Mutations in a minibinder designed against a Campylobacter SAM-dependent methyltransferase

Target methyltransferase: MMMSSNYDEIDFAKLYVEQKKISTFKPKSSADWDKKASSMNESVHKSYYADEFVSKIKFDKSTTVLDMGCGPGTIGLKLAKHVKNVLCCDYSDEMLKCVKQNAKNLNLDNVSVKKISFEDNWEELPKCDIVTASRCLAVKDAKDALTKLISKANKAVYITYNTGKTFLDDEISEILSSKVYPKPDYIYILNILYQMGYRAKVDFIGHSDCKFKTETFDEFITAVQWSYGEKVNDADRQNLKIYYEKNRTTYKEMSWAFIEILV

Starting minibinder, 86 residues: MTEEERERELRRAMRELEAAMAEILSRDEEDEDLIFEGGMLILNVQAQARKTPRLRAEAERFVEEMMDAFLAYKKRMREKRARRAQ

A model of the two together, with the target as the first chain:
């Protein structure tokens, strides 16, 4: 009797579910002095993100696309210019209204919408040549979501997932008396896919070493309040000022893993 | 970069933030990746506002409005979670 390898005994799908249950919004706890954070990089990065995503996808004018978690159509509408048709799916009625309006403004007649979430039954969704899921896999059960995405692709699935970096230092969370737990990162997705029998390709969008610094304390406080979700009180503001004068890095890393799954 | 180019860039950044905000606020569950991107867009508007004197006050008011809307959203999400825990 041969012992199984330690890797084969690891249930990454179950570990993902368990890790997701306890995860909180959390920055990394490293004090890293980046003397220049560039908000210009942020603007270029967001514009760069959609272009980078589409540049990594294989398609032609006969390709059909299912864009799951489409938002206002950031990926789907860029593809619609070059493919046969795009079905944009999202949970939000407001986002789908944006897709319709944006498609009209761009004179695109090959875009349709469907209200659906990862938790819904997908039997009514058609299979398409390719399936995209851009930054929408913050789900409870990654294996279930991946199974659904793959089931709707004739050729390939293209996903982006956060590389596990967040933007606030753990020390900031301690000042605010917040308890923070790590969330699953893209390595869970890769291991789940491998254990499902898929050899995924991995690339990256964004700049994983890119650090963003605020130029003023008021900008720093805005960023902290955004992440914290509340205004900070005067005592916490004083403690954050001490931190800020020592550590000018507000957001440490910004990148997404780009994952290609051939079906 | 000319003053006109900087003004066009700032207005583009503000539209991008507004679109991202609409996406964030539409979710019944908080989306950490969308929220992270929204924070980065606020920083970008602030940085471009510093370089764009004619539009600076307008951009700063815009950021305050986006922040107020986001914090109201976060409050609703906390209240929703509290009801589910009962």
């Amino acid at each position: 009797m041969m012992m199984s390898s330690n890797y084969d005994e690891i249930d990454f799908a179950k570990l993902y579910v368990e890790q997701k249950k306890i995860s909180t919004f959390k920055p990394k706890s490293s004090a890293d002095w980046d003397k220049k954070a560039s908000s210009m990089n942020e603007s270029v990065h967001k514009s760069y993100y959609a272009d980078e995503f589409v540049s990594k996808i294989k398609f032609d004018k006969s390709t059909t696309v299912l864009d799951m978690g489409c938002g206002p159509g950031t990926i789907g509408l860029k593809l619609a210019k070059h493919v046969k048709n795009v079905l944009c799916c999202d949970y939000s009625d407001e986002m789908l209204k944006c897709v319709k309006q944006n498609a009209k403004n761009l004179n695109l007649d090959n875009v349709s919408v469907k209200k659906i979430s990862f938790e819904d039954n997908w039997e009514e969704l058609p299979k398409c040549d390719i399936v995209t899921a851009s930054r929408c896999l913050a789900v409870k059960d990654a294996k279930d979501a991946l199974t659904k995405l793959i089931s709707k692709a004739n050729k390939a699935v293209y996903i982006t997932y956060n590389t596990g970096k967040t933007f606030l230092d753990d020390e900031i969370s301690e000042i605010l008396s917040s308890k923070v737990y790590p969330k699953p990162d893209y390595i869970y997705i890769l291991n789940i896919l491998y254990q499902m029998g898929y050899r995924a390709k991995v690339d990256f969008i964004g700049h994983s070493d890119c650090k963003f610094k605020t130029e003023t304390f008021d900008e720093f406080i805005t960023a902290v309040q955004w992440s914290y979700g509340e205004k900070v009180n005067d005592a916490d503001r004083q403690n954050l000022k001490i931190y800020y004068e020592k550590n000018r890095t507000t957001y440490k890393e910004m990148s997404w893993a780009f994952i290609e799954i051939l079906v | 970069m000319t003053e006109e180019e900087r003004e066009r860039e700032l207005r583009r950044a503000m539209r991008e933030l507004e679109a991202a905000m609409a996406e964030i606020l539409s979710r019944d569950e908080e989306d950490e990746d969308l929220i992270f991107e929204g924070g980065m867009l606020i920083l970008n508007v602030q940085a471009q506002a510093r370089k764009t004197p004619r539009l600076r006050a307008e951009a700063e008011r815009f950021v305050e409005e986006m922040m107020d809307a986001f914090l109201a959203y976060k409050k609703r999400m906390r209240e929703k979670r509290a009801r589910r825990a009962q």

The site centred on target Trp226, which was surrounded by Met21 and Ile24 from binder helix 1, Ile35 and Ile42 from helix 2, and Met67 and Phe70 from helix 3. Binder Phe36, Met40 and Leu43 covered further nonpolar surface, including target Phe167, Phe212 and Tyr251. Salt bridges joined binder Glu32, Glu37, Arg50 and Arg78 to target Lys183, Arg135, Glu219 and Glu230, respectively.

All structures and changes in binding were computed, not measured. Each variant was made from and compared with the best design so far, the incumbent, and its mutations were carried forward only where stated.

Variant 1. Asp33→Thr, Phe36→Leu and Met40→Arg, all in helix 2, sharply decreased predicted affinity. Phe36 had rested against target Phe167 and Met254, and Met40 against target Phe212, while Asp33 had made only marginal contact. The variant could not be placed reliably on the target. Loss of nonpolar packing was a plausible cause, but no single mutation could be blamed.

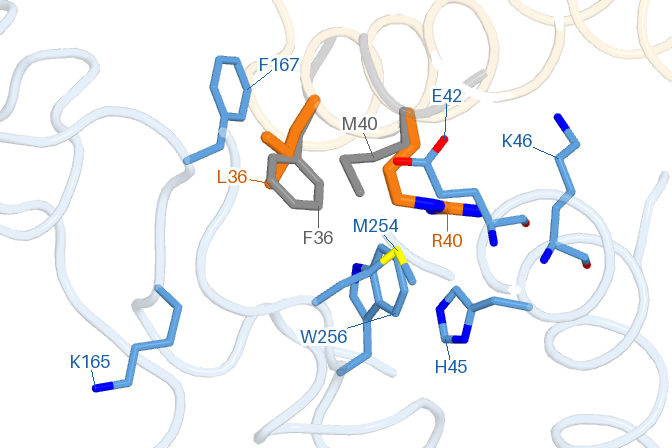
Met40→Arg and Phe36→Leu laid onto the incumbent's pose, with old side chains gray, new ones orange and target residues, including Phe167, Met254 and Trp256, blue. These views use one predicted model apiece and draw its polar contacts as dashes; some don't hold up in repeat predictions, and the text doesn't count them.

Variant 2. Glu16→Trp in helix 1, with Leu43→Tyr and Arg50→Asn in helix 2, was predicted to be severely damaging. No dependable complex emerged. Glu16 had been peripheral, whereas Leu43 had contacted target Tyr251 and Arg50 had paired with target Glu219, a salt bridge that neutral asparagine could not reproduce.

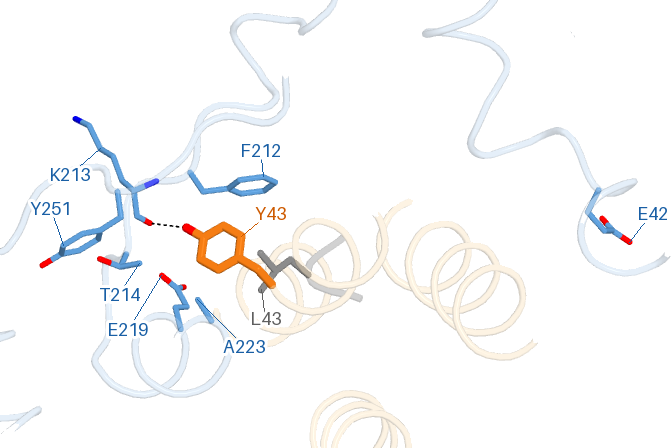
Leu43→Tyr with target Phe212, Glu219, Ala223 and Tyr251.

Variant 3. The helix 2 mutations Met40→Tyr, Gln46→Tyr and Gln48→Met were predicted to be tolerated, without displacing the incumbent. Tyr40 and Tyr46 kept their predecessors' partners, target Phe212 and Glu219, and position 48 remained outside the interface. A shift in pose brought Leu43 against target Phe212 and Ala223. Positions 40 and 46 apparently had room for aromatic rings.

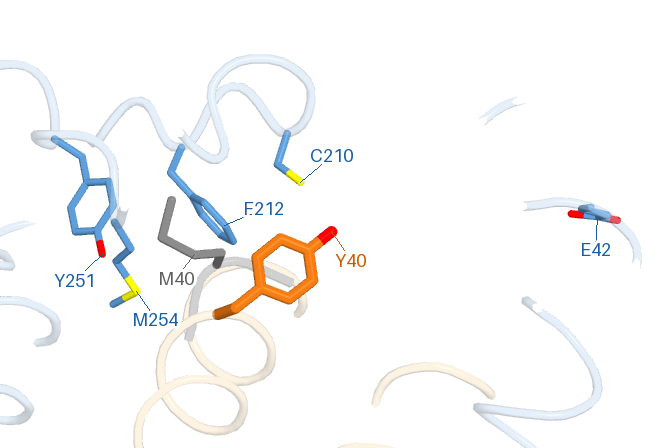
Met40→Tyr with target Cys210, Phe212 and Tyr251.

Variant 4. With Glu16→Tyr, Leu41→Tyr and Met67→Tyr, one in each helix, predicted affinity decreased greatly. The binding geometry became uncertain. Of the replaced residues, only Met67 had been closely engaged, with target Thr222 and Trp226, so a rigid ring in place of its flexible chain may have crowded the centre of the site.

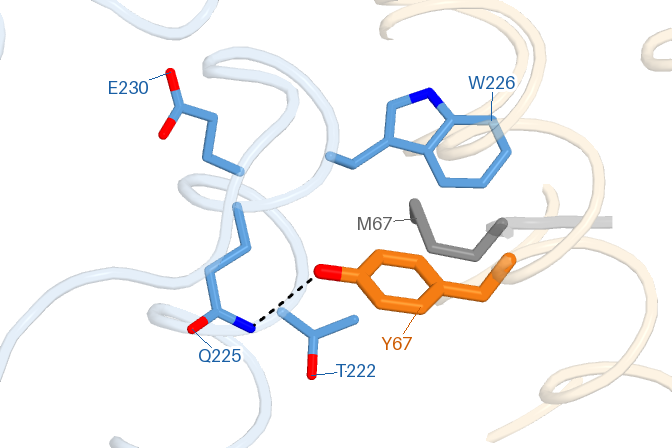
Met67→Tyr with target Thr222, Gln225 and Trp226.

Variant 5. Phe36→Ile, Leu43→Pro and Lys51→Met in helix 2 were predicted to be highly damaging. No reliable pose was obtained. Lys51 had lacked a steady partner, but Phe36 and Leu43 had covered target Phe167, Met254 and Tyr251. Besides altering that packing, the variant introduced proline, which lacks a backbone amide hydrogen and may have distorted the helix.

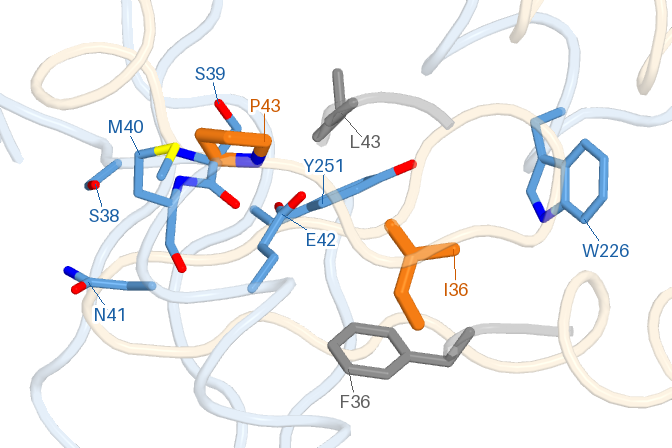
Leu43→Pro and Phe36→Ile laid onto the incumbent's pose, with target Trp226 and Tyr251.

Variant 6. Glu16→Asn and Glu23→Tyr in helix 1, with Gly39→Asn in helix 2, decreased predicted affinity. Position 16 stayed peripheral, position 23 moved from target Met95 to Trp33, and Asn39 reached target Phe212 and Trp226. As the binder shifted, Ile24 left target Trp226, Phe36 left target Phe167, and Leu43 exchanged target Tyr251 for Phe212. The new contacts seemingly did not repay the lost packing.

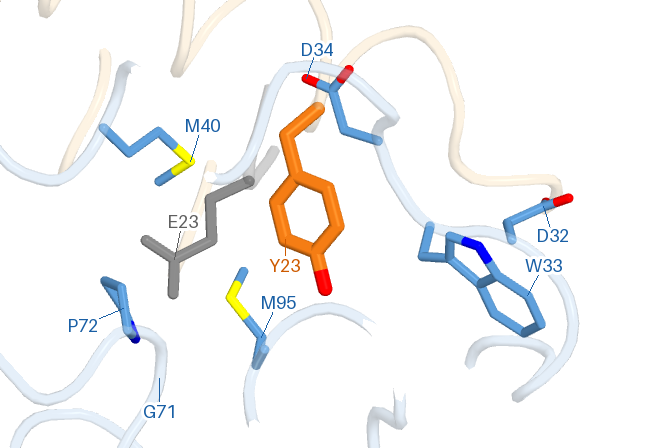
Glu23→Tyr with target Trp33 and Met95.

Variant 7. Met40→His and Leu43→Lys in helix 2, with Phe70→Trp in helix 3, left predicted affinity essentially unchanged. In a shifted pose, His40 only grazed target Phe212, while position 43 moved onto that ring from target Tyr251. Trp70 retained the packing against target Trp226 and added a hydrogen bond to its backbone. Gains and losses may have cancelled.

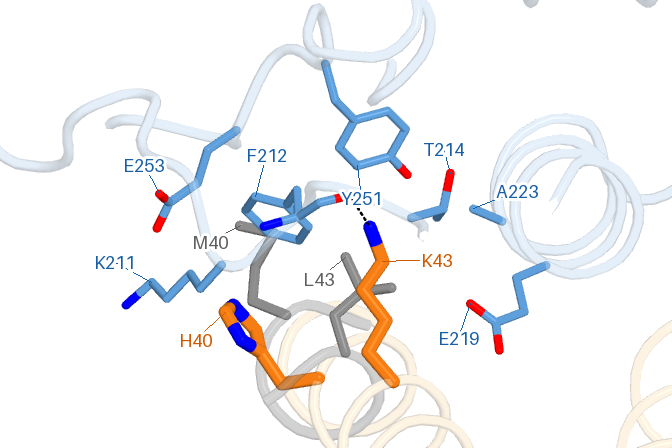
Leu43→Lys and Met40→His with target Phe212, Tyr251 and Glu253.

Variant 8. Glu32→Asp in helix 2, with Phe70→Tyr and Leu71→Arg in helix 3, was predicted to be damaging. The shorter Asp32 still touched target Phe25 but lost the salt bridge to target Lys183. Arg71 gave up contact with target Gly229 and placed a positive charge beside target Lys231, while Tyr70 stayed on target Trp226. Poorer electrostatics may have outweighed the contacts that the repositioned binder gained with target Thr222 and Ala223.

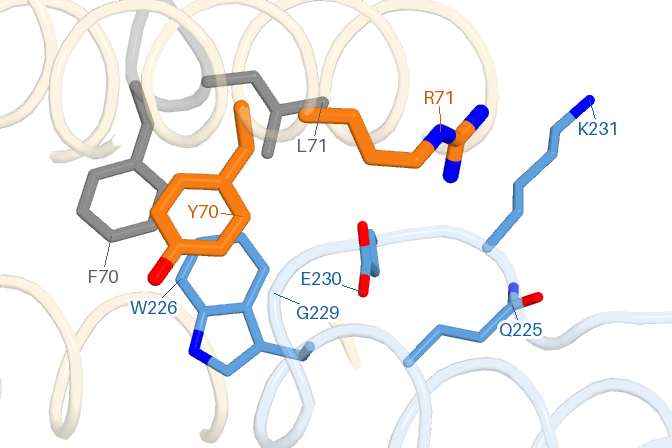
Leu71→Arg and Phe70→Tyr with target Trp226, Glu230 and Lys231.

Variant 9. Met21→Trp in helix 1, with Asn44→Phe and Lys51→Leu in helix 2, produced a large decrease in predicted affinity. The complex could not be modelled with confidence. Neither Asn44 nor Lys51 had steadily touched the target, but Met21 had lain against target Trp226, where a bulky indole may not have fitted.

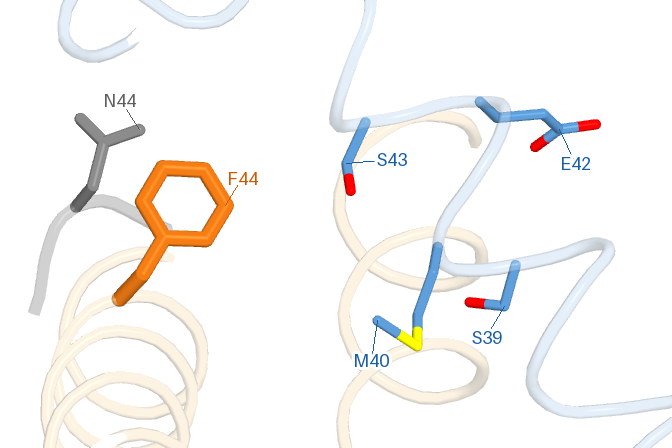
Asn44→Phe with target Ser39, Met40, Glu42 and Ser43.

Variant 10. Arg27→Glu in the loop after helix 1, with Val63→Ala and Phe70→Tyr in helix 3, was predicted to be advantageous, and this variant became the incumbent. Position 27, previously unpartnered, formed a salt bridge with target Lys26. Tyr70 kept its packing against target Trp226 and hydrogen-bonded to that residue's backbone, while position 63 remained out of contact. The pose shifted, with Leu43 leaving target Tyr251 and Glu30 gaining packing and hydrogen bonds with target Thr24. Loop engagement was a plausible source of the gain, since Tyr70 had also appeared in the unfavorable variant 8, but no mutation was tested alone.

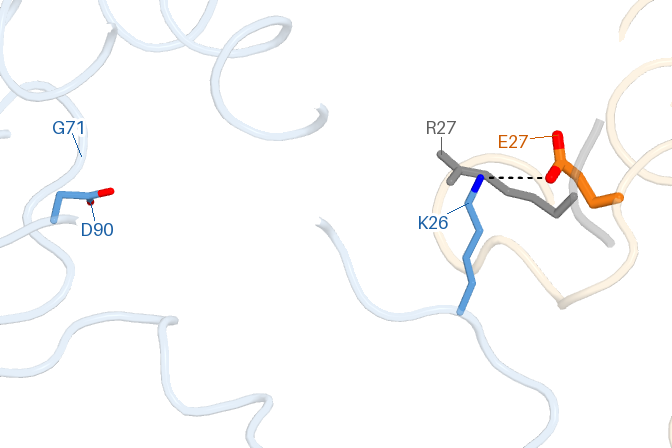
Arg27→Glu with target Lys26, Gly71 and Asp90.

Variant 11. Gly38→Leu in helix 2, with Met67→Ile and Met77→Ser in helix 3, greatly decreased predicted affinity relative to the new incumbent. Leu38 pressed against target Trp226, which glycine had only skimmed, but Ile67 lost target Gln225 and Trp226, keeping just Thr222. Ser77 no longer reached target Thr24. Elsewhere, Asp31 met target Lys28 and Arg50 left target Thr216. The long, flexible methionines may have supplied packing that shorter side chains could not.

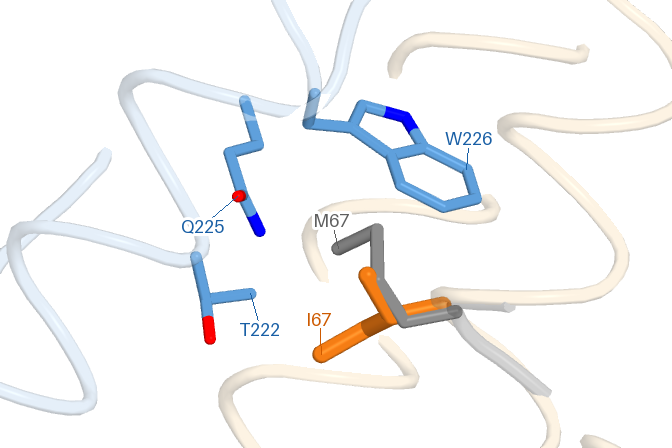
Met67→Ile with target Thr222, Gln225 and Trp226, the incumbent laid onto the variant's pose.

Variant 12. Glu32→Met and Met40→Trp in helix 2, with Arg84→Tyr in helix 3, were predicted to be damaging. Trp40 preserved contact with target Phe212. However, position 32 lost target Phe25 and the salt bridge to Lys183, and position 84 lost target Ile22 and the hydrogen bond to the Ser23 backbone. Binder Glu30 also released target Thr24, suggesting a weakened hold on this whole segment.

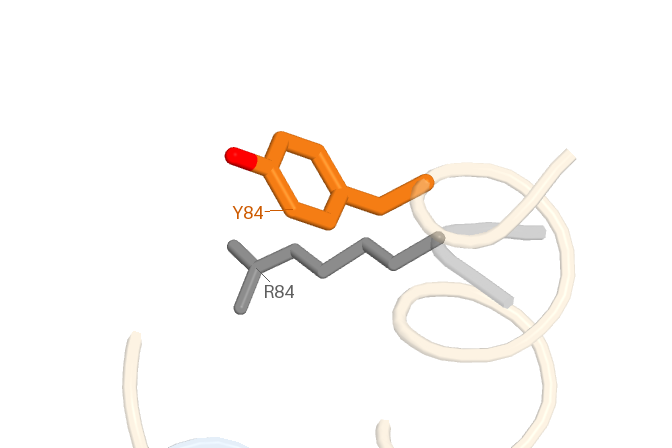
Arg84→Tyr, the incumbent laid onto the variant's pose, with no target residue near enough to draw.

Variant 13. After Glu30→Asp in the loop, with Phe36→His and Leu43→Lys in helix 2, predicted affinity decreased steeply. Asp30 held target Thr24 but lost Phe25 and the backbone hydrogen bond with Lys26. Position 36 moved from target Cys210 and Phe212 to Asn162, Met254 and Ser255. Lys43 kept target Phe212 and Ala223 but not Glu219 or Thr222. Elsewhere, Glu32 paired with target Lys20 and Arg50 left target Thr216. Because Lys43 had been tolerated in variant 7, the damage probably depended on the other mutations or on the changed incumbent.

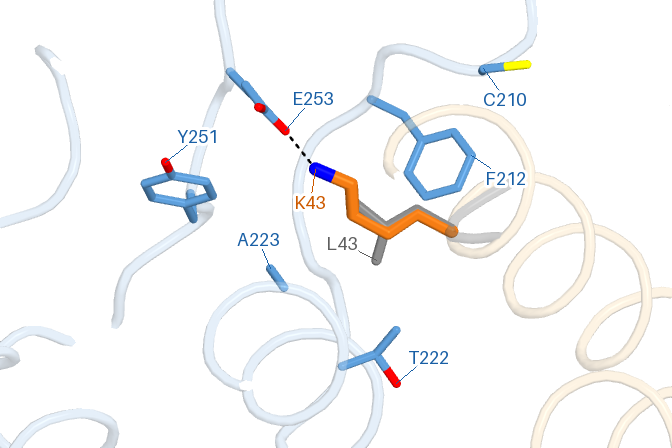
Leu43→Lys with target Phe212, Thr222 and Ala223, the incumbent laid onto the variant's pose.

Variant 14. Met40→Gln and Gln46→Glu in helix 2, with Ala72→Glu in helix 3, were predicted to be strongly damaging. No trustworthy pose resulted. Met40 had contacted target Phe212, and Ala72 had no steady partner. Gln46 had hydrogen-bonded to target Thr222 while lying against target Glu219, so a carboxylate there may have been repelled.

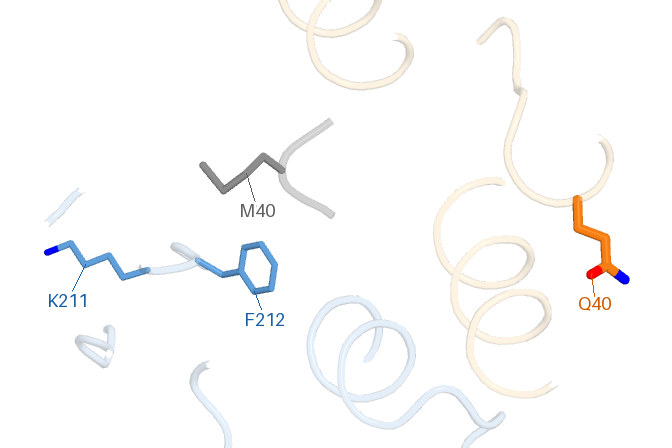
Met40→Gln laid onto the incumbent's pose, with target Lys211 and Phe212.

Variant 15. The loop mutations Glu27→Arg and Glu29→Ile, with Ala47→Arg in helix 2, decreased predicted affinity. Where alanine had scarcely reached the target, Arg47 formed salt bridges with target Glu215 and Glu219 and a hydrogen bond to the Lys213 backbone. Ile29 remained against target Lys26, but position 27 lost its salt bridge to that lysine, and Glu30 detached from target Thr24. The loop contacts appeared to matter more than the added ion pairs.

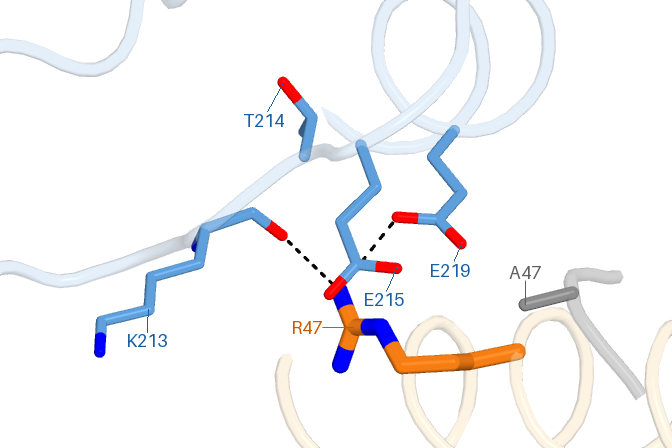
Ala47→Arg with target Lys213, Glu215 and Glu219.

Variant 16. Gly38→Ala and Met40→Glu in helix 2, with Met66→Lys in helix 3, increased predicted affinity, and all were retained. Ala38 turned a glancing contact with target Trp226 into packing. Glu40 lay against target Phe212 as methionine had, and position 66 stayed outside the interface. Alanine may have filled a small gap and steadied the helix, although its contribution was not isolated, and the contacts suggested no benefit from the other two mutations.

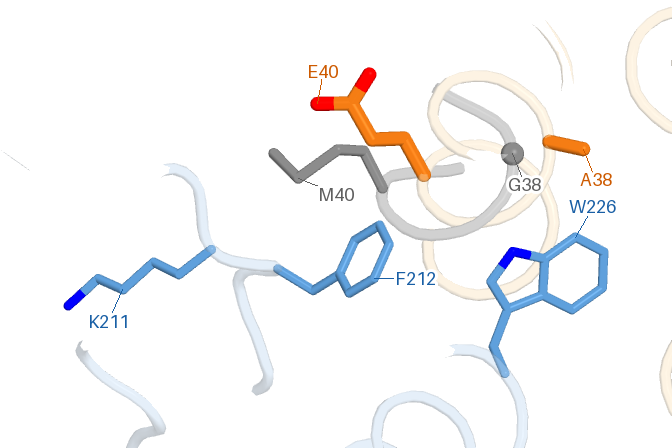
Met40→Glu and Gly38→Ala with target Lys211, Phe212 and Trp226.

Variant 16 was the best design overall, with a confidently modelled interface and much higher predicted affinity than the start. It combined Arg27→Glu, Val63→Ala and Phe70→Tyr with Gly38→Ala, Met40→Glu and Met66→Lys.

Final minibinder: MTEEERERELRRAMRELEAAMAEILSEDEEDEDLIFEAGELILNVQAQARKTPRLRAEAERFAEEKMDAYLAYKKRMREKRARRAQ

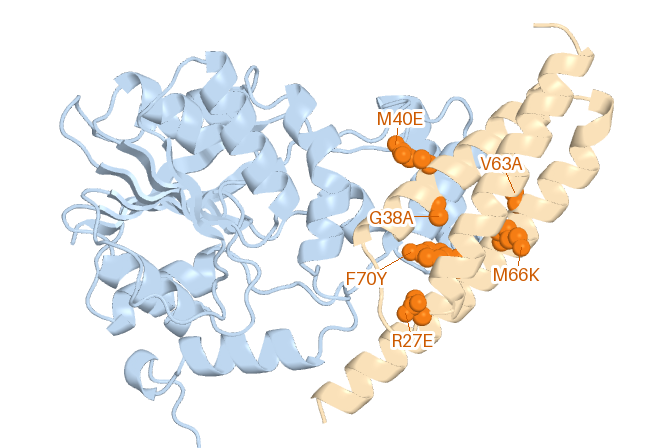
The whole final complex, with the target pale blue, the binder pale orange and side chains that differ from the start as orange spheres.

Taken together, the predictions favored enclosing target Trp226 in largely nonpolar side chains: methionines at binder positions 21 and 67, a small alanine at 38, isoleucine at 42 and an aromatic ring at 70, supported by a backbone hydrogen bond from Ile35. Binder Phe36 and Leu43 suited target Phe212, whereas position 40 accepted varied chemistry. Neutral Gln46 suited target Glu219 and Thr222, and uncharged Leu71 the target loop from Gly229 to Lys231.

The predictions also favored an acidic binder loop beside target Thr24 to Lys28, anchored by the hydrogen bonds of Glu30. In the final model Asp31, rather than Glu27, paired with target Lys26, and the long side chains of binder Met77, Lys80, Arg81 and Arg84 covered target Ile22 to Thr24. Although mutations were only assessed in combination, the predictions argued against bulky rings at binder positions 21 and 67, proline in helix 2, like charges beside target Glu219 or Lys231, and changes that loosened the hold on target Thr24.